Researcher: The binder covers a mostly looped surface, mixing charged and hydrophobic side chains, on a ChrB C-terminal domain-containing protein from unclassified Candidatus Rokubacteria.

The target sequence is: MRPASPAPAPPAPLGALRGRRWVTRPRPHVDRIASAWLIKRFVDPDAEFLFAPAEALPPDAIPFDVLGAELSHAGADCTFETLLRRAGLGDRRLAALAEIVHAADLRDDKYQREEARGLDVALRGLLAVTKDDHEVLATGMRLFDGLYATLGGAR

The starting 89-residue minibinder is: SAREERRHWRKYLLRRLEDAMEDLEEVQERYAEQVARAAAGEGGEGSEETLRRHLAVIRMVIAEIRKLLQQLVENYQEELRARGSDGDQ

This is the structural model for those sequences.
Amino acid sequence: MRPASPAPAPPAPLGALRGRRWVTRPRPHVDRIASAWLIKRFVDPDAEFLFAPAEALPPDAIPFDVLGAELSHAGADCTFETLLRRAGLGDRRLAALAEIVHAADLRDDKYQREEARGLDVALRGLLAVTKDDHEVLATGMRLFDGLYATLGGAR
Amino acid sequence: SAREERRHWRKYLLRRLEDAMEDLEEVQERYAEQVARAAAGEGGEGSEETLRRHLAVIRMVIAEIRKLLQQLVENYQEELRARGSDGDQ
């Protein structure tokens, strides 16, 4: 094993994860799909996703948006927002996306994002026609790739 | 404003309560299925531990519901204090 060399900055708190197993509840809705997308694209590019009920969580998987998990709703934040904060990501597009996901998931009127209702309806429709949760994530992640690509420009 | 923040927090708590109630219903259904399997002799090895895990999750969800309800009561009490303060002036 090679000794660690001096580096200009340590990775973000979650940025050292690679190839981990991540688990959440079956039938993911908007917050969990967005959270899985953030994990796969920015936190753990080799992430493997599992679905299990709370009583049968695999012991070596990292839970998210599961009762009692650290990576879940915290204060007034949804799970996506918690993950964004824990990953230390300051990307403006991710901040805008967090508002959209928050509005779609929590419906607490905190953010007025026109994208939120349409996203919520589309992803609920995806769930209704797709029994395999891995297919839900794959399709949903493509949608979030597209949404992210369009959100970063000056508006 | 403090009033808008209390309203947003209340809506958040109600949404979380809805989710917790759904979680409880779902784990109770899975528990009932496991009990029926055990009663029919289909539970296999580890059946008692599986039932114990379901009960543990049910207890955790009920504890979460109690916490959310307490926070809703606190939000309502703060709303009444704020309204009484406005009405006194």

Modeller: All structures and binding outcomes here are computed, not measured. Each step mutates the incumbent, the best binder so far, and is judged against it.

Researcher: Val27 on binder helix 1 grazes target Glu55, and Val57 on helix 2 rests against target Ala54 and Glu55. Could V27F with V57A boost binding?

Modeller: No, predicted binding drops sharply, and no reliable pose emerges. Alanine may give up packing while phenylalanine crowds the loop.

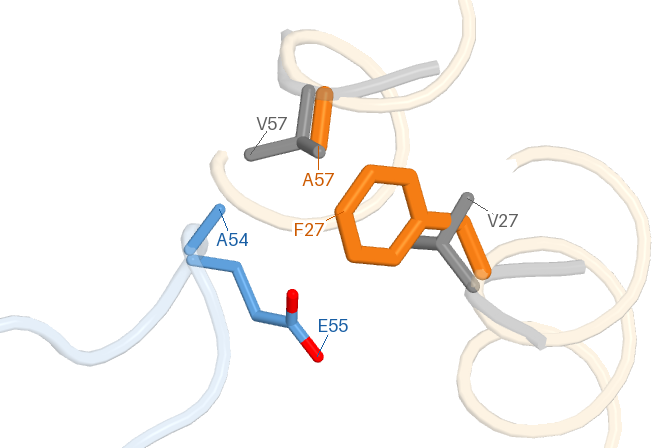
V27F and V57A overlaid on the earlier pose near Ala54 and Glu55, with old side chains gray, new ones orange and target residues blue. Only one of the repeated predictions is pictured each time, with dashes for its possible hydrogen bonds; the text goes by what most predictions agree on, which may be fewer bonds.

Researcher: Binder Arg30 touches target Pro53 and forms a salt bridge with Glu55, on the loop under binder Val57. Does R30N with V57K retain, exceed or fall short of the incumbent's binding?

Modeller: It is predicted to fall far short, with its placement uncertain. Asparagine cannot keep the bridge, and lysine probably fits valine's space poorly.

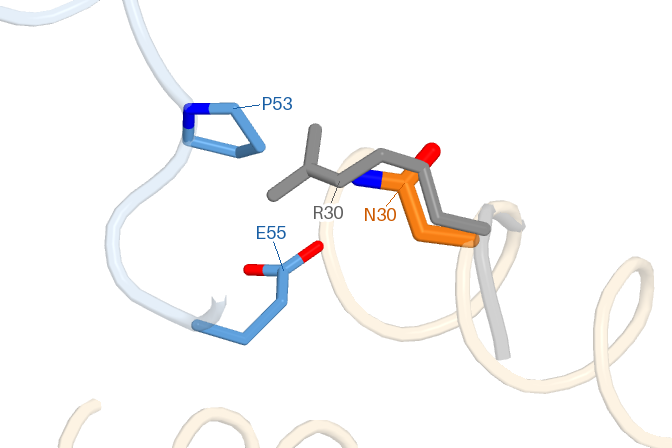
R30N on the earlier pose, near target Pro53 and Glu55.

Researcher: Binder Arg15 hydrogen-bonds to the target's Asp105 backbone and touches Leu106. What should R15F do alongside R30E, which replaces that bridging arginine?

Modeller: It is expected to diminish binding greatly. The pose is unresolved, but phenylalanine's side chain cannot make that bond, and glutamate may repel target Glu55.

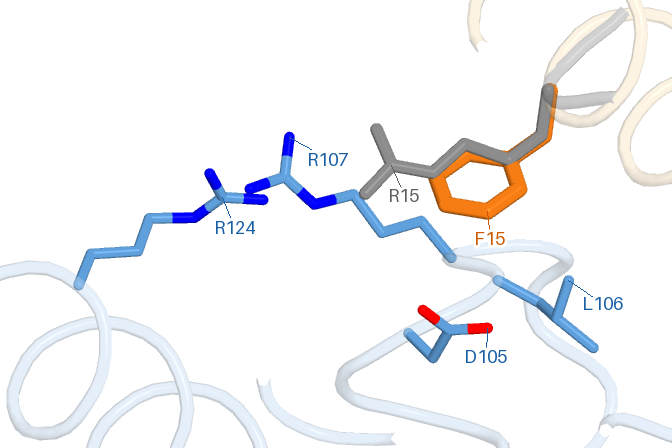
R15F on the earlier pose, near target Asp105 and Leu106.

Researcher: Binder His8 hydrogen-bonds to the target's Asp108 backbone, and binder Arg53 leans on target Glu55. Does H8N with R53D hurt?

Modeller: Yes, it hurts predicted binding. The pose changes, and neither new residue holds a steady contact. Aspartate may be unwelcome beside the acidic target Glu55.

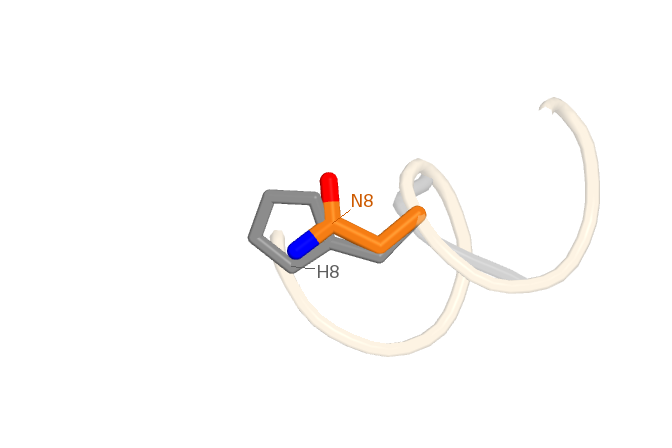
H8N, with the old binder overlaid on the new pose.

Researcher: Binder Asp23 forms a salt bridge with target Arg25, and binder His54 hydrogen-bonds to target Glu55. Is D23E with H54K an improvement or a liability?

Modeller: A large predicted liability, with no dependable pose. Flexible lysine may pack less well than a ring.

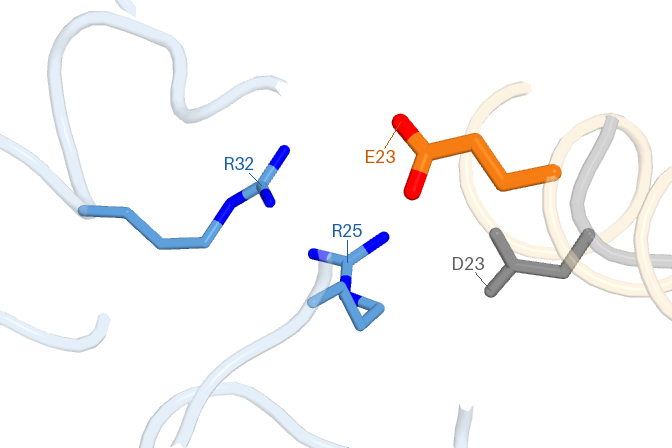
D23E on the earlier pose, near target Arg25 and Arg32.

Researcher: Binder Arg7 pairs with target Asp109, and binder Arg15 holds the target's Asp105 backbone. Could R7S with R15M boost binding?

Modeller: No, modelled binding is much weaker and the placement unclear. Removing two positive charges from this acidic stretch probably costs attraction.

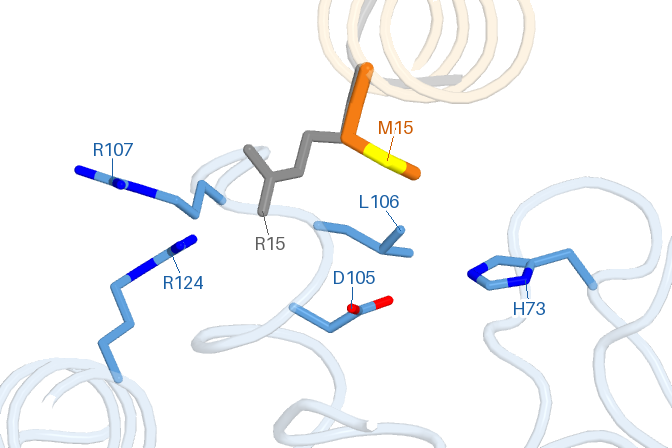
R15M near target Asp105, Leu106 and Arg107.

Researcher: Take binder Asp23, paired with target Arg25, and binder Val27, grazing target Glu55. How does D23E with V27Y compare with the incumbent?

Modeller: It falls far short in the predictions. Binder Tyr27 hydrogen-bonds to the target's Ala54 backbone and touches Glu55, while binder Glu23 only brushes target Arg25. These contacts do not readily explain so large a drop.

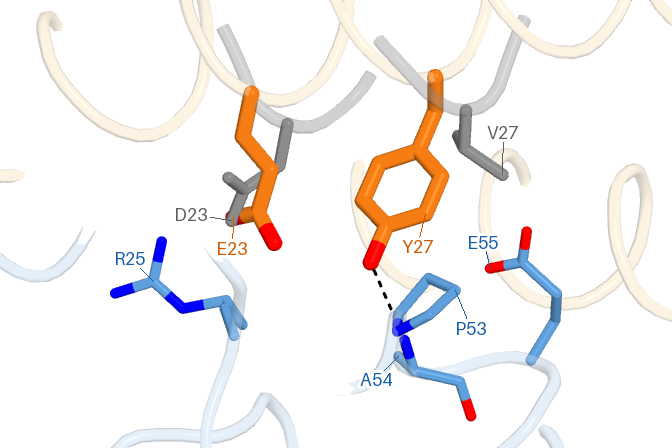
V27Y and D23E near target Arg25, Ala54 and Glu55.

Researcher: Binder Arg16 lies against target His73, and binder Arg53 against target Glu55. Briefly, what is the expected effect of R16E with R53K?

Modeller: Much weaker predicted binding. In a different pose, binder Lys53 lacks a steady contact, and binder Glu16 pairs with target Arg25. Nearby target Asp65 and Asp105 may repel the glutamate.

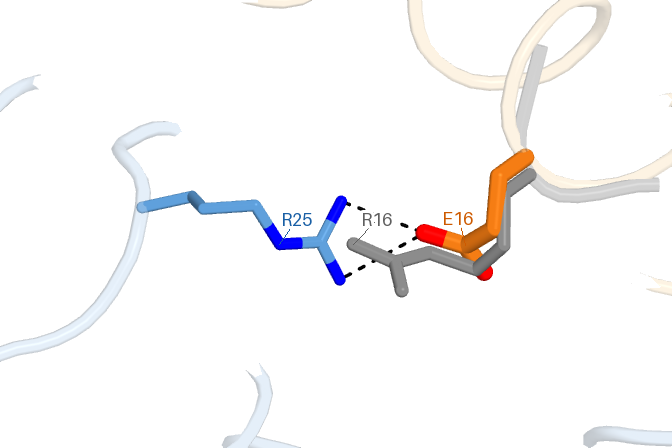
R16E near target Arg25, with the old binder on the new pose.

Researcher: Does D23E with R53Q, changing partners of target Arg25 and Glu55, hurt binding?

Modeller: Yes, severely in the model, which settles on no pose. Losing arginine beside target Glu55 may contribute, though neither mutation is isolated.

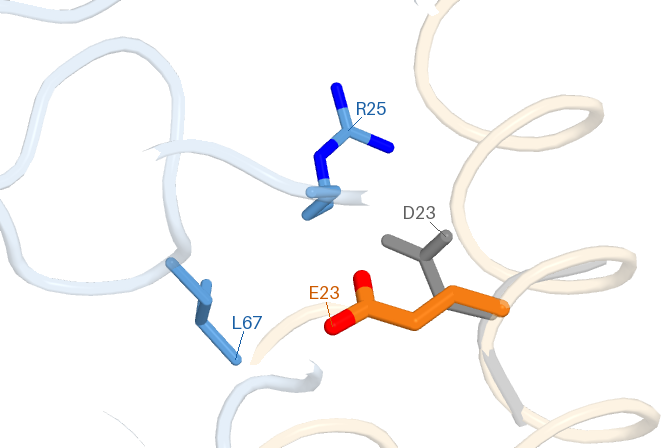
D23E on the earlier pose, near target Arg25 and Leu67.

Researcher: Binder Tyr12 hydrogen-bonds to the target's Gly75 backbone and touches Ala76 and Leu106. Binder Val61 meets target Leu67. Is Y12I with V61Q a help or a liability?

Modeller: A major predicted liability, leaving the pose in doubt. Branched isoleucine may fit poorly, and polar glutamine may suit leucine less than valine does.

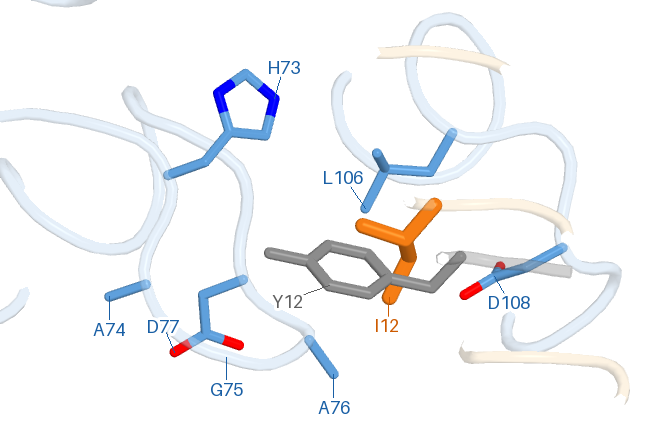
Y12I near target Gly75, Ala76 and Leu106.

Researcher: Binder Arg30 bridges to target Glu55, and binder Glu64 lies on target Leu67. Could R30Q with E64K strengthen binding?

Modeller: No, computed binding falls steeply, without a trustworthy pose. Losing the bridge is a plausible cause shared by all three replacements of this arginine.

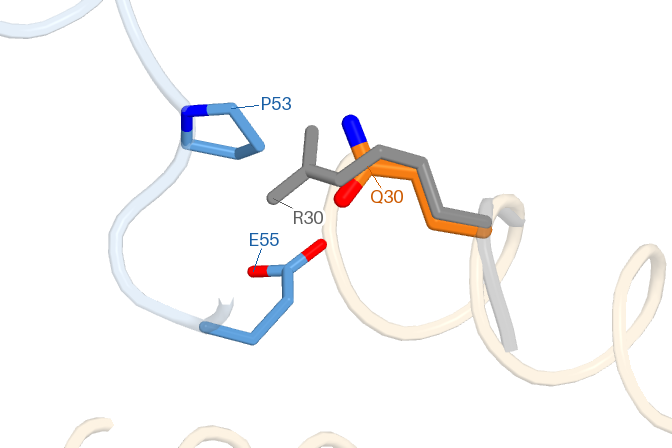
R30Q on the earlier pose, near target Pro53 and Glu55.

Researcher: Binder Lys11 touches target Asp108 and pairs with Asp109, while binder Arg53 meets target Glu55. Does K11E with R53M match, beat or trail the incumbent?

Modeller: It is predicted to trail far behind. The pose shifts, leaving binder Glu11 without a steady partner and binder Met53 against target Arg41, Asp145 and Tyr148. The acidic loop probably repels glutamate.

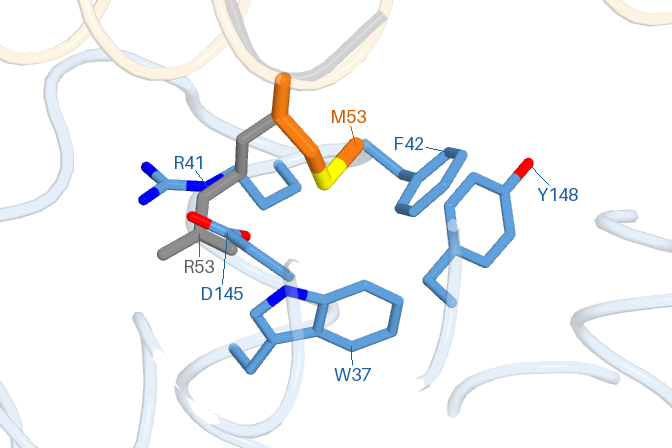
R53M near target Arg41, Asp145 and Tyr148, with the old binder on the new pose.

Researcher: What should K11Y with V57W do, replacing the lysine paired with target Asp109 and the valine on target Ala54 and Glu55?

Modeller: Binding is expected to diminish greatly, and no clear pose appears. Tyrosine lacks the charge, and tryptophan may be too bulky.

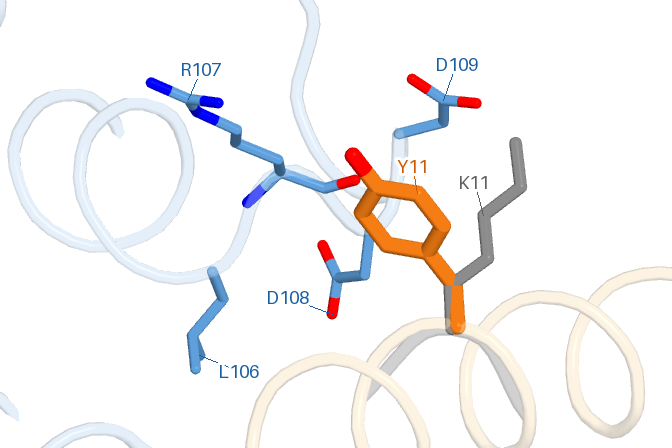
K11Y on the earlier pose, near target Asp108 and Asp109.

Researcher: Binder His8 bonds to the target's Asp108 backbone, and binder Asp23 pairs with target Arg25. Does H8N with D23E hurt?

Modeller: No, it helps predicted binding, and this becomes the incumbent. Binder Asn8 rests on target Asp108 and Asp109, and binder Glu23 skims target Arg25 and Ala54. Binder Tyr12 shifts its packing from target Gly75 to Asp108. With a hydrogen bond and a salt bridge gone, the contacts leave the gain unexplained. Both mutations also appear in losing pairs, which suggests their partners matter.

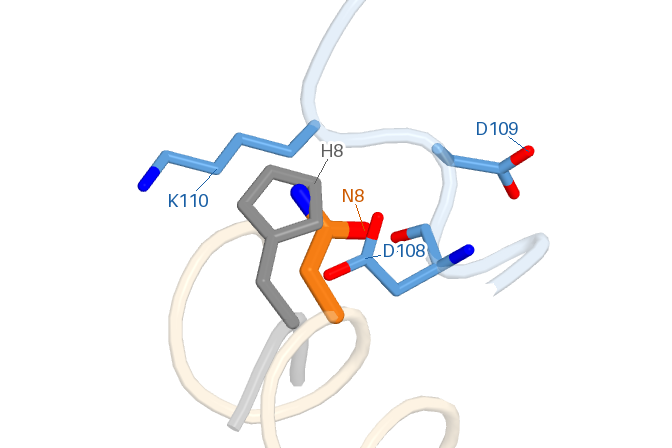
H8N near target Asp108, Asp109 and Lys110.

Researcher: Binder Ala20 has no steady contact, while binder His54 touches and hydrogen-bonds to target Glu55. Is A20L with H54F an improvement or a liability?

Modeller: A predicted improvement, and both join the incumbent. Binder Leu20 brushes target Leu67, and binder Phe54 lies against target Glu55. Added hydrophobic packing from either may outweigh the lost bond.

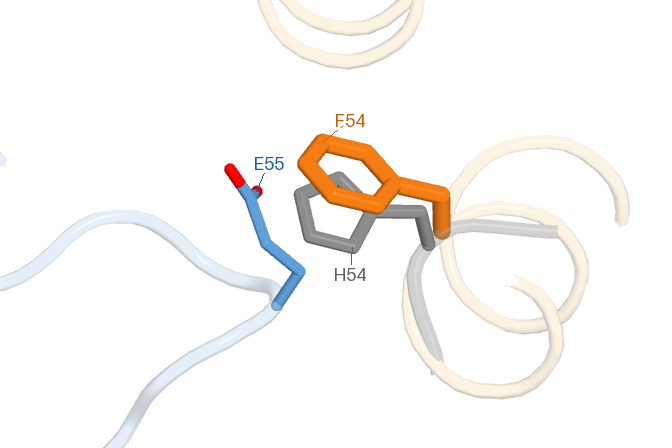
H54F near target Glu55.

Researcher: Binder Tyr12 still bonds to the target's Gly75 backbone, and binder Phe54 touches target Glu55. Could Y12M with F54Y boost binding?

Modeller: No, predicted binding stays about level, so the incumbent stands. Binder Met12 loses the bond but keeps target Leu106 and Asp108, and binder Tyr54 keeps target Glu55. Binder Arg30 slips off target Pro53. The preserved packing may be enough.

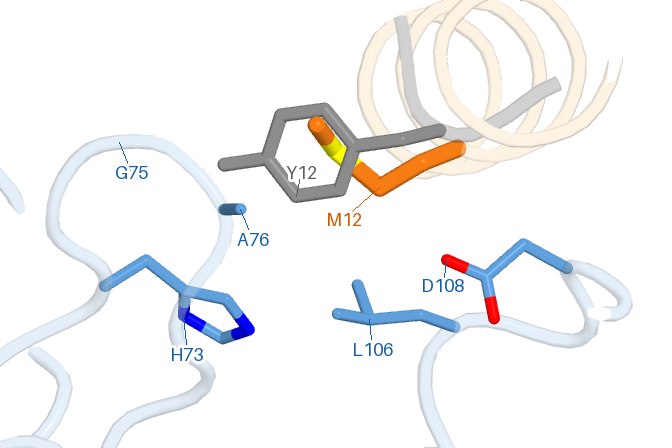
Y12M near target Gly75, Leu106 and Asp108.

Researcher: Binder Asp19 and Gln34 make no lasting target contact. Does D19Q with Q34F retain, exceed or fall short of the incumbent's binding?

Modeller: It is predicted to exceed it, and both are kept. Binder Gln19 hydrogen-bonds to the backbone and side chain of target Asp105. Binder Phe34 finds no steady partner, and binder Trp9 loses target Gly75. Swapping an acid for a hydrogen-bond donor plausibly helps, though the phenylalanine may contribute too.

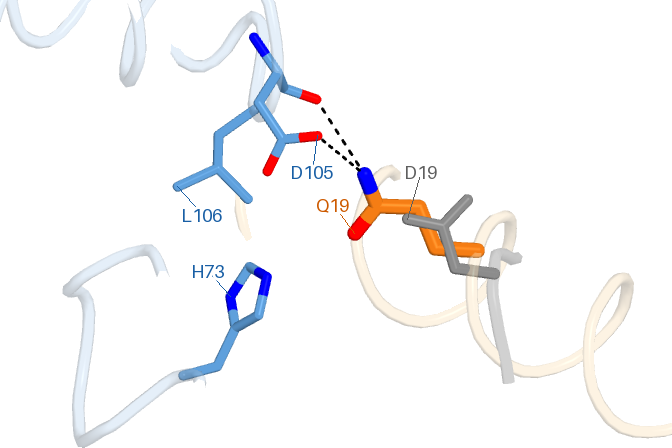
D19Q near target His73, Asp105 and Leu106.

Researcher: Binder Thr50 has no steady contact, and binder Met60 rests on target Leu67. In short, what should T50M with M60L do?

Modeller: Essentially no effect is expected, so neither is kept. Binder Met50 grazes target Glu55, and binder Leu60 still meets target Leu67, probably an even hydrophobic exchange.

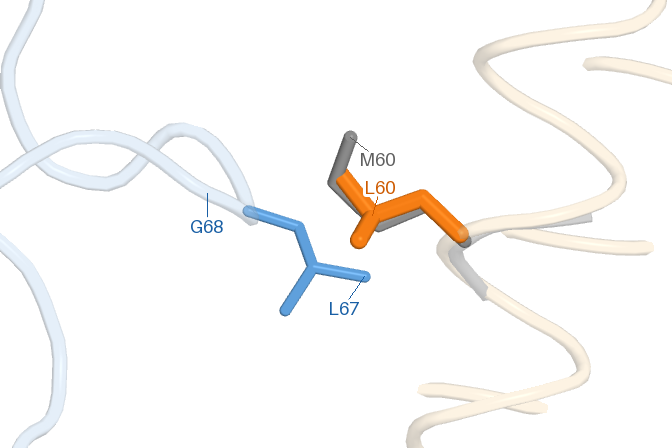
M60L near target Leu67 and Gly68.

Researcher: Which design is best overall?

Modeller: The one carrying H8N, D19Q, A20L, D23E, Q34F and H54F. It is predicted to bind far better than the start, with a confidently modelled interface.

Its sequence is: SAREERRNWRKYLLRRLEQLMEELEEVQERYAEFVARAAAGEGGEGSEETLRRFLAVIRMVIAEIRKLLQQLVENYQEELRARGSDGDQ

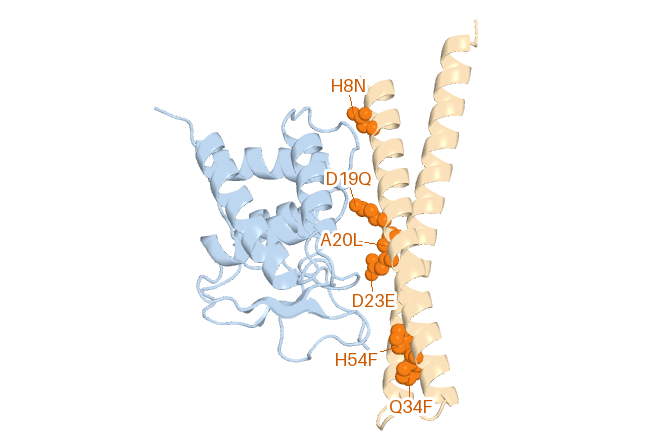
The final complex, with the target pale blue, the binder pale orange and mutated side chains as orange spheres.

Researcher: What does this target want from a binder?

Modeller: Along the target's Asp105 to Asp109 stretch, the predictions favor positive charge at binder positions 11 and 15, neutral amides at 8 and 19, and tyrosine or methionine at 12. Binder Arg16 adds packing against target His73 and Leu106.

Around target Glu55, they favor binder Arg30 and Arg53, an aromatic ring at 54 and compact valine at 57. Target Leu67 appears to suit hydrophobic partners: methionine or leucine at binder position 60, valine at 61 and perhaps leucine at 20.

They disfavor acids at binder positions 11, 16, 30 and 53, and large rings at 27 and 57. Because every step pairs two mutations, each single-position preference remains an inference.